Interviewer: The target is the molecular chaperone Hsp90 from an Oscillospiraceae bacterium, possibly just one domain of it.

Target sequence: MTAEKKNELVQAVLDAPSACPEFKECAKAYLEANEADKAEKAKILIAEAKEDISPIDGTIEFFASDMGKSFFGEEIAAQKLAHAKEIKAQGALYCDCPGCTAAKALIDNEEEFLA

Starting minibinder: QSSKKEKKAIKKEILRERMEEMMEIFERMLEALDALNEGGDEEIEEAKRRLRQEKKRFHRFFADAIEQ

A model of the two together, with the target as the first chain:
């Protein structure tokens, strides 16, 4: 994997509105690191991606819950629940929000990203 | 038309306010657990890890909904 491709994967985290501050901080640290430090920052970023990515069943459970309905309102919670069930039926293992999409791209390419 | 635009803007602002309130609540709970854990109790450390995970999950769901 080229350095340019690695930077594109990491920039997707910064461009994801739904990526948590912790995930974006790891992404910034990687991009700002000198060459001697990038390998360590890459490992930290992959670990954060794995911690942050939302399994689709967890997303379904949350938006079906009273908590999800209370915080988002029944209309938004129902829309999010229906979407999560739809993509699960299509084979998705994870939430498809921009933050989880960026996390999945890093995780799926972990070996090449860390090489 | 302008009423629809105003309703969408109000909805986004309400969601943003809820997100900010929840993030503050999570931070206060984490600070309280830190204050209780001067001795490094493993059950308290596990509770902190779970609470950080829930905080991150709420943040992602709110940020995604605000952008919709």
């Amino acid at each position: 994997m080229t350095a340019e491709k690695k930077n594109e994967l990491v920039q997707a985290v910064l461009d994801a509105p739904s990526a948590c501050p912790e995930f974006k901080e790891c992404a910034k640290a990687y991009l700002e690191a000198n060459e001697a430090d990038k390998a360590e920052k890459a490992k930290i970023l992959i670990a954060e991606a794995k911690e942050d990515i939302s399994p689709i069943d967890g997303t379904i459970e949350f938006f079906a819950s009273d908590m999800g309905k209370s915080f988002f309102g029944e209309e938004i919670a129902a829309q999010k629940l229906a979407h999560a069930k739809e993509i699960k039926a299509q084979g998705a293992l994870y939430c498809d929000c921009p933050g989880c999409t960026a996390a999945k791209a890093l995780i799926d390419n972990e070996e090449e990203f860390l090489a | 038309q302008s009423s629809k635009k105003e309703k969408k803007a109000i909805k986004k602002e309400i969601l943003r306010e809820r997100m900010e309130e929840m993030m503050e609540i999570f931070e206060r709970m984490l600070e309280a657990l830190d204050a209780l854990n001067e001795g490094g109790d493993e059950e308290i450390e596990e509770a902190k890890r779970r609470l950080r995970q829930e905080k991150k999950r709420f943040h992602r769901f709110f940020a995604d909904a605000i952008e919709q």

Designer: Every structure and binding outcome here is computed, not measured.

Interviewer: The first mutant is L15W. In the binder's first helix, L15 rests against target I76. What happens?

Designer: It ranks worse. Tryptophan touches target F72 as well as I76, so contact is not lacking. The bulky ring may simply fit less comfortably than leucine.

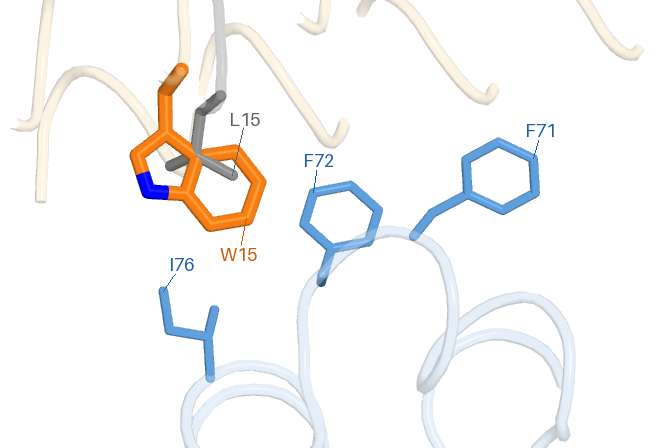
L15W beside target F71, F72 and I76, with the old side chain gray, the new one orange and target residues blue. Only one of the repeated predictions is pictured each time, with dashes for its possible hydrogen bonds; some don't hold up in repeat predictions, and the text doesn't count them.

Interviewer: What about M22V/F61I? Binder M22 touches target F71, while F61, in the second helix, nestles among target T59, F62, F63 and F72.

Designer: This is a far poorer predicted binder, with no reliable placement on the target. Both swaps bring smaller, beta-branched side chains that probably underfill this hydrophobic surface, though either could be responsible.

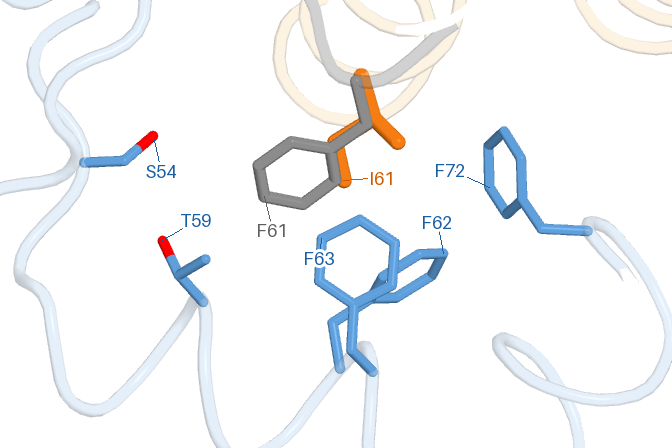
F61I with target S54, T59, F62, F63 and F72.

Interviewer: And Q53Y/A65I? In the second helix, Q53 grazes target E51 and A65 meets target F72.

Designer: The pair is predicted to be neutral. Tyrosine only skims target E51 through P55. Isoleucine adds target I76 and K80, but binder L15 shifts from I76 to F71, so gains and losses may cancel.

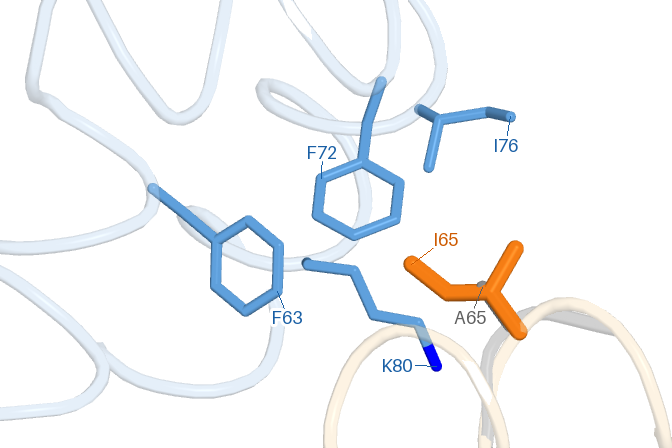
A65I with target F63, F72, I76 and K80.

Interviewer: Next is F61L/D64P. Binder F61 sits in that aromatic cluster, and D64 forms a salt bridge with target K80 and touches C97.

Designer: It falls far behind in the prediction, and its position becomes uncertain. Leucine gives up the ring, while proline removes the charge and can distort a helix. Their effects can't be separated.

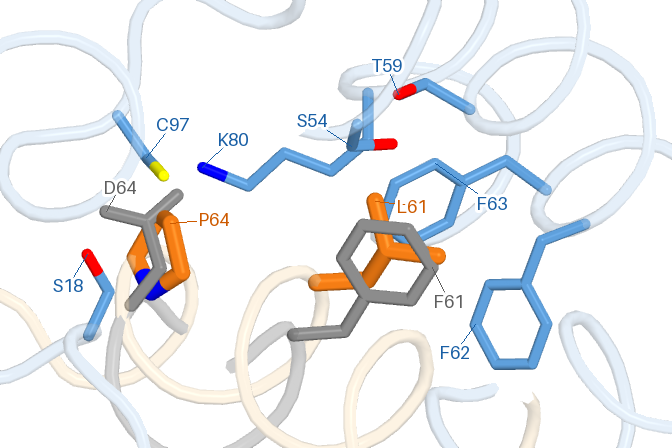
F61L/D64P with target S18, S54, T59, F62, F63, K80 and C97.

Interviewer: How does R60Y fare? Binder R60 touches target S18 and hydrogen-bonds to S54 and the D52 backbone.

Designer: It ranks about the same, so the parent sequence stays. Tyrosine hydrogen-bonds to target D52 and lies against S18, A19, C20 and G99, perhaps offsetting the lost S54 bond.

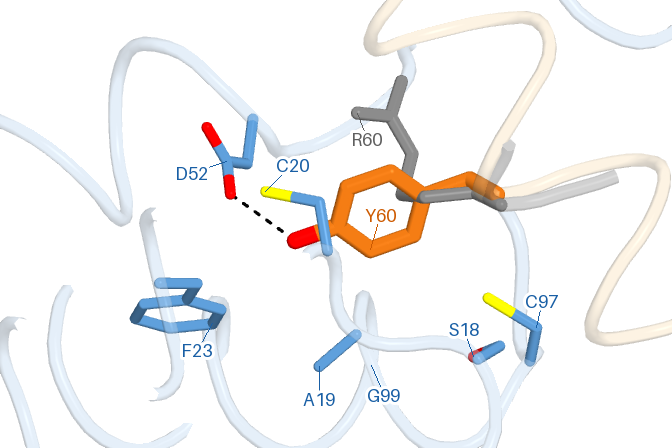
R60Y with target S18, A19, C20, F23, D52, C97 and G99.

Interviewer: And L15E, replacing the binder leucine that meets target I76?

Designer: That is predicted to be strongly deleterious, leaving no trustworthy binding arrangement. Burying a carboxylate against a hydrophobic side chain is probably costly.

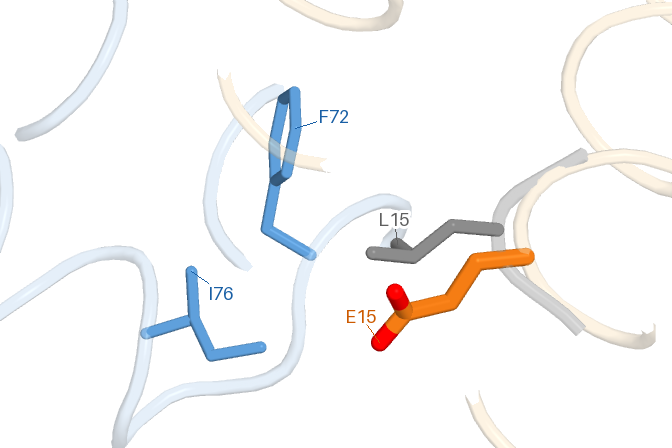
L15E with target F72 and I76.

Interviewer: What does L15T do at the same I76 contact?

Designer: It ranks far worse, again without a dependable placement. Threonine is short, partly polar and less suited to helices. Taken together, the swaps here suggest a need for a medium-sized hydrophobic residue.

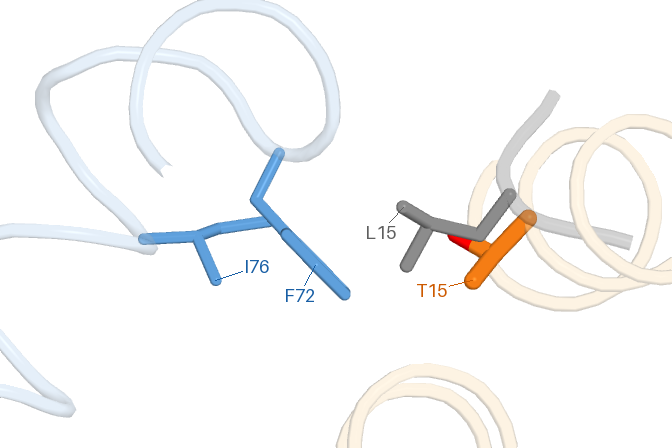
L15T with target F72 and I76.

Interviewer: Then R18N. From the first helix, R18 hydrogen-bonds to the backbone of target F71.

Designer: The prediction is essentially unchanged. Asparagine keeps that bond and leans on F71, suggesting that a neutral hydrogen-bond donor can serve. Nearby, binder M22 picks up target F62 and M67, while binder F58 loses M67 and F71.

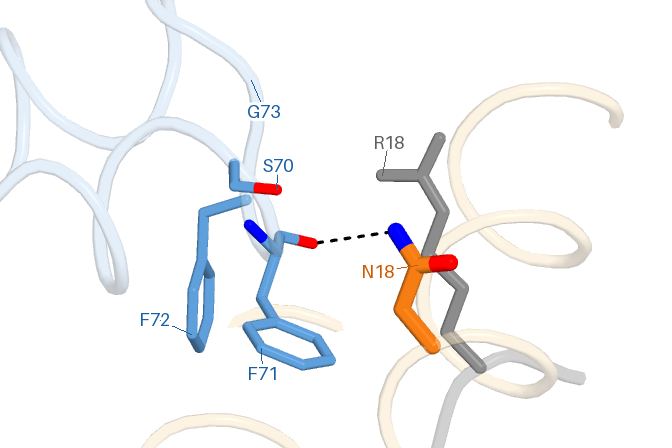
R18N with target S70, F71, F72 and G73.

Interviewer: What about F58M? This second-helix phenylalanine contacts target F62, M67 and F71.

Designer: It is a better predicted binder and becomes the parent sequence. Methionine retains only target F62, so the contacts don't explain the gain. A flexible chain might let the neighbouring residues settle more easily.

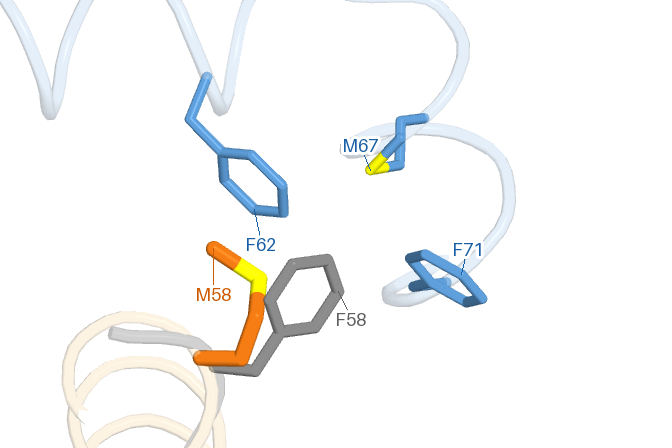
F58M with target F62, M67 and F71.

Interviewer: And R18E? In this parent sequence, R18 hydrogen-bonds to the backbone of target S70 and F71.

Designer: It comes out behind in the prediction. Glutamate hardly reaches F71 and loses both bonds. Unlike arginine or asparagine, its side chain cannot donate to a backbone carbonyl, which is the likely problem.

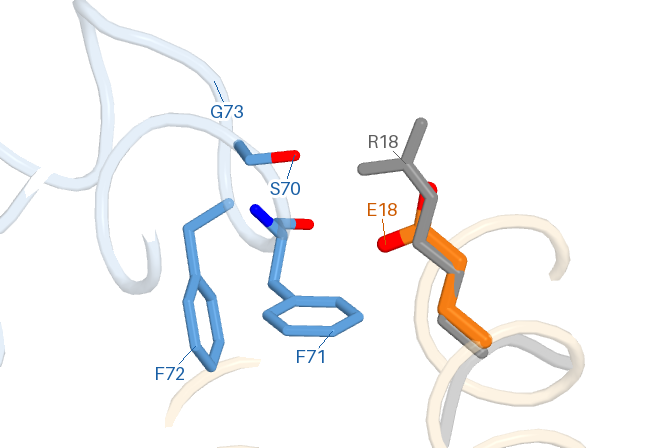
R18E with target S70, F71, F72 and G73.

Interviewer: Next, Q53H/H59F. Binder Q53 now rests on target E51, and H59 on target C20 and P21.

Designer: This mutant ranks better, and both swaps join F58M in the parent sequence. Histidine only brushes E51, and binder K56 loses its salt bridge there. Phenylalanine keeps C20 and P21, whose nonpolar surfaces plausibly prefer a less polar ring, but neither swap is tested alone.

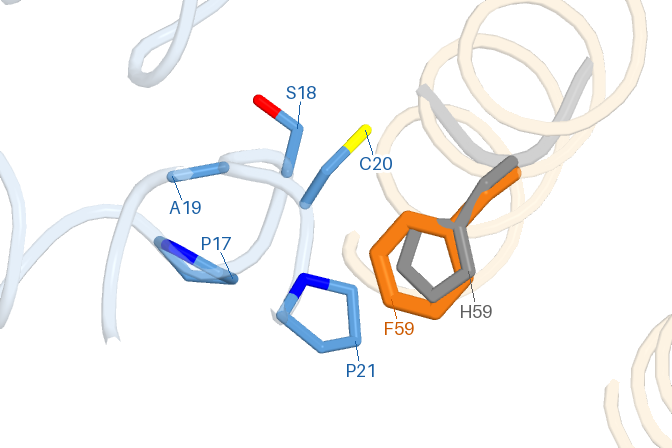
H59F with target P17, S18, A19, C20 and P21.

Interviewer: What of E13A? This first-helix glutamate has no consistent contact with the target.

Designer: It is predicted to be neutral and isn't kept. Alanine also stays clear of the target, so there is probably little to gain or lose.

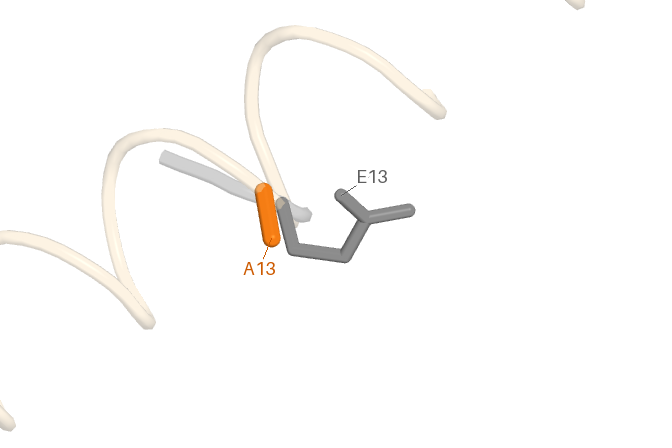
E13A, with no target residue near enough to draw.

Interviewer: How about F59P, where the binder's ring covers target C20 and P21?

Designer: It is a much poorer predicted binder, with no convincing docked position. Proline removes the ring and a backbone hydrogen-bond donor, likely disturbing the helix that carries most of the interface.

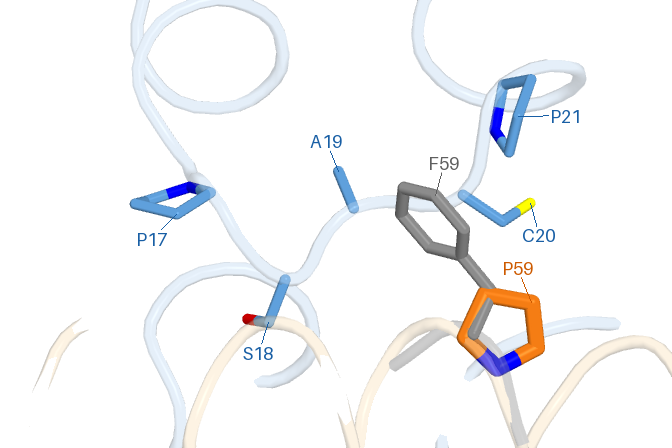
F59P with target P17, S18, A19, C20 and P21.

Interviewer: And E21M/R60S? Binder E21 makes no lasting target contact. R60 lies against target C20 and D52, hydrogen-bonding to S54 and the D52 backbone.

Designer: The ranking holds about level. Methionine stays off the target, and serine trades arginine's contacts for a bond to the target S18 backbone. Along with R60Y, this suggests position 60 accepts quite different hydrogen-bonding residues.

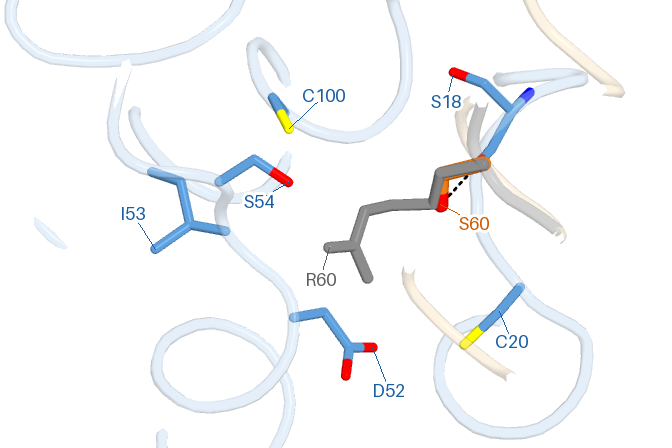
R60S with target S18, C20, D52, I53, S54 and C100.

Interviewer: Then K56R. This second-helix lysine touches target C20 and E22, and forms salt bridges with E48 and D52.

Designer: The swap is predicted to be deleterious. Arginine keeps those contacts and adds target E51, while binder R60 gains a salt bridge to D52 but leaves C20. Binder E27 also ends up near target E22, and repulsion between them may contribute.

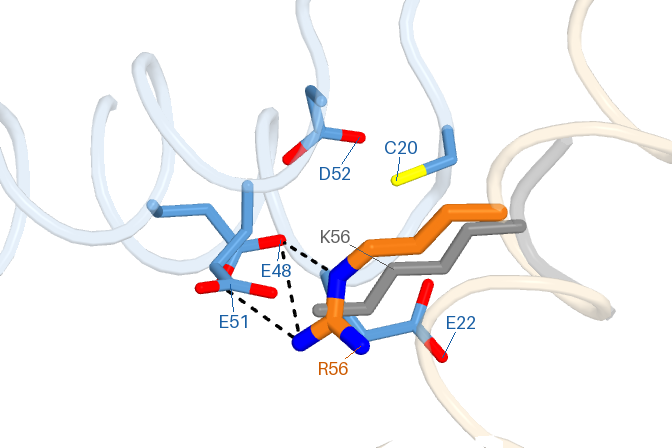
K56R with target C20, E22, E48, E51 and D52.

Interviewer: What about F59D/E67F? Binder F59 covers target C20 and P21, and E67, near the second helix's end, touches target P17.

Designer: It ranks worse. The new phenylalanine still meets P17, but aspartate scarcely touches C20 and P21, and binder R60 loses C20. Uncovering that nonpolar patch is a plausible cause, though E67F may share responsibility.

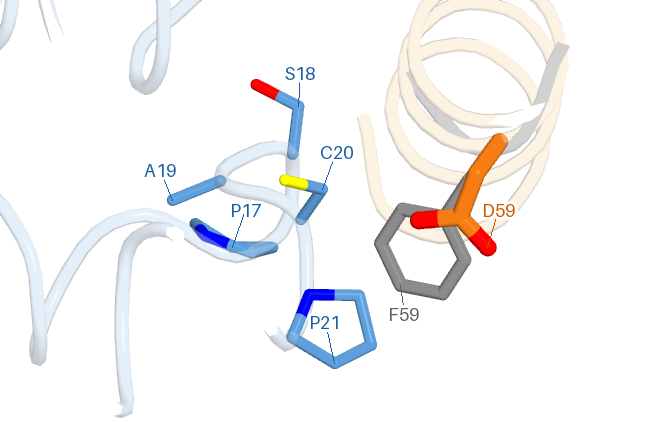
F59D with target P17, S18, A19, C20 and P21.

Interviewer: And F59A/A65M? Binder F59 has its C20 and P21 contacts, and A65 sits against target F72.

Designer: That comes out far behind in the prediction, with no well-defined binding mode. Alanine may leave a gap over P21, or methionine may crowd F72, although isoleucine was tolerated at 65 in another pair.

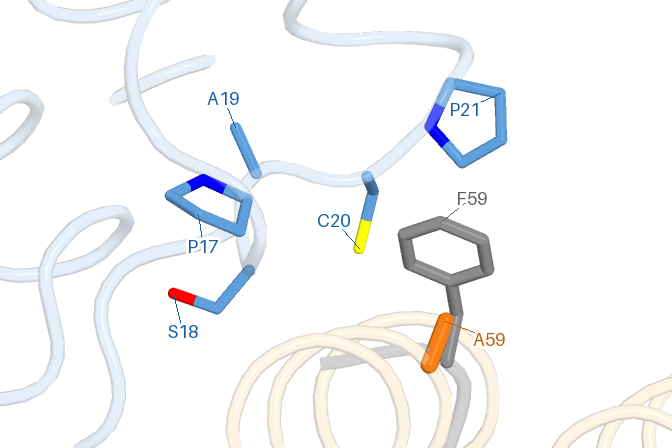
F59A with target P17, S18, A19, C20 and P21.

Interviewer: How does M22Y/F59Y do? Binder M22 lies on target F71, and F59 on target C20 and P21.

Designer: It ranks about even, and the parent sequence stands. Each tyrosine keeps its predecessor's contacts, suggesting both sites accept an aromatic ring with a hydroxyl.

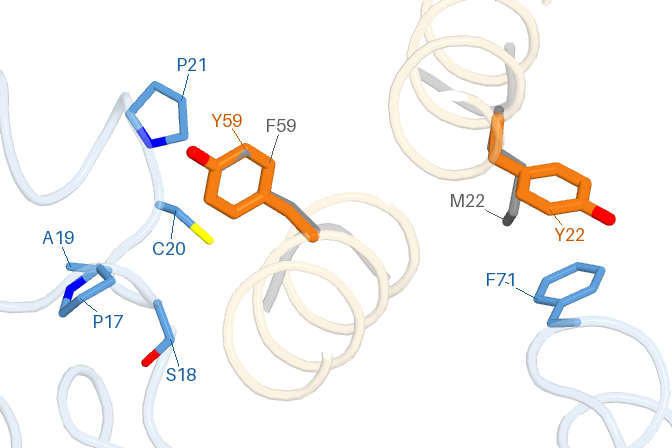
M22Y/F59Y with target P17, S18, A19, C20, P21 and F71.

Interviewer: Which design is best overall?

Designer: The one carrying Q53H/F58M/H59F. It is a far better predicted binder than the start, and its interface is modelled with confidence.

Final sequence: QSSKKEKKAIKKEILRERMEEMMEIFERMLEALDALNEGGDEEIEEAKRRLRHEKKRMFRFFADAIEQ

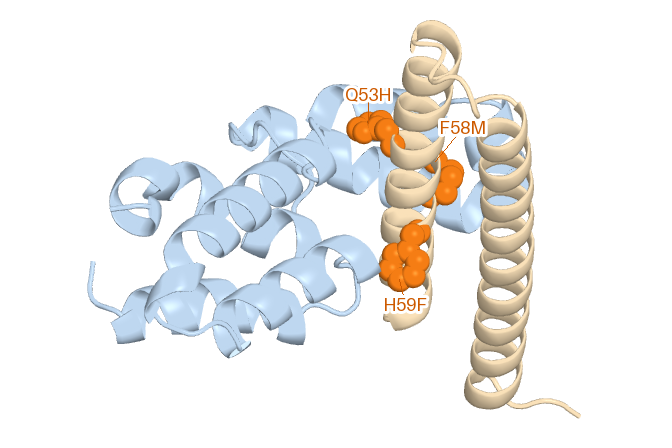
The final complex, with the target pale blue, the binder pale orange and side chains that differ from the start as orange spheres.

Interviewer: So what does this target want from a binder?

Designer: The predictions favor hydrophobic cover for target F62, F63, F71, F72 and I76. On the binder, that means leucine at 15, methionine over phenylalanine at 58, and methionine or perhaps tyrosine at 22. F61 sits at the centre and looks worth keeping, though it only changes in pairs. At 59, phenylalanine or tyrosine appears to suit target C20 and P21.

Around that core, they favor a hydrogen-bond donor at binder 18 for the target F71 backbone, and lysine over arginine at 56 for target E48 and D52. The final model also pairs binder K11, K55 and D64 with target E75, E22 and K80, respectively. Binder positions 13, 21 and 60 seem more forgiving.

They argue against polar or oversized residues at binder 15, negative charge at 18, proline in the second helix, and probably small or charged residues at 59. Extra contacts alone do not make a better predicted binder.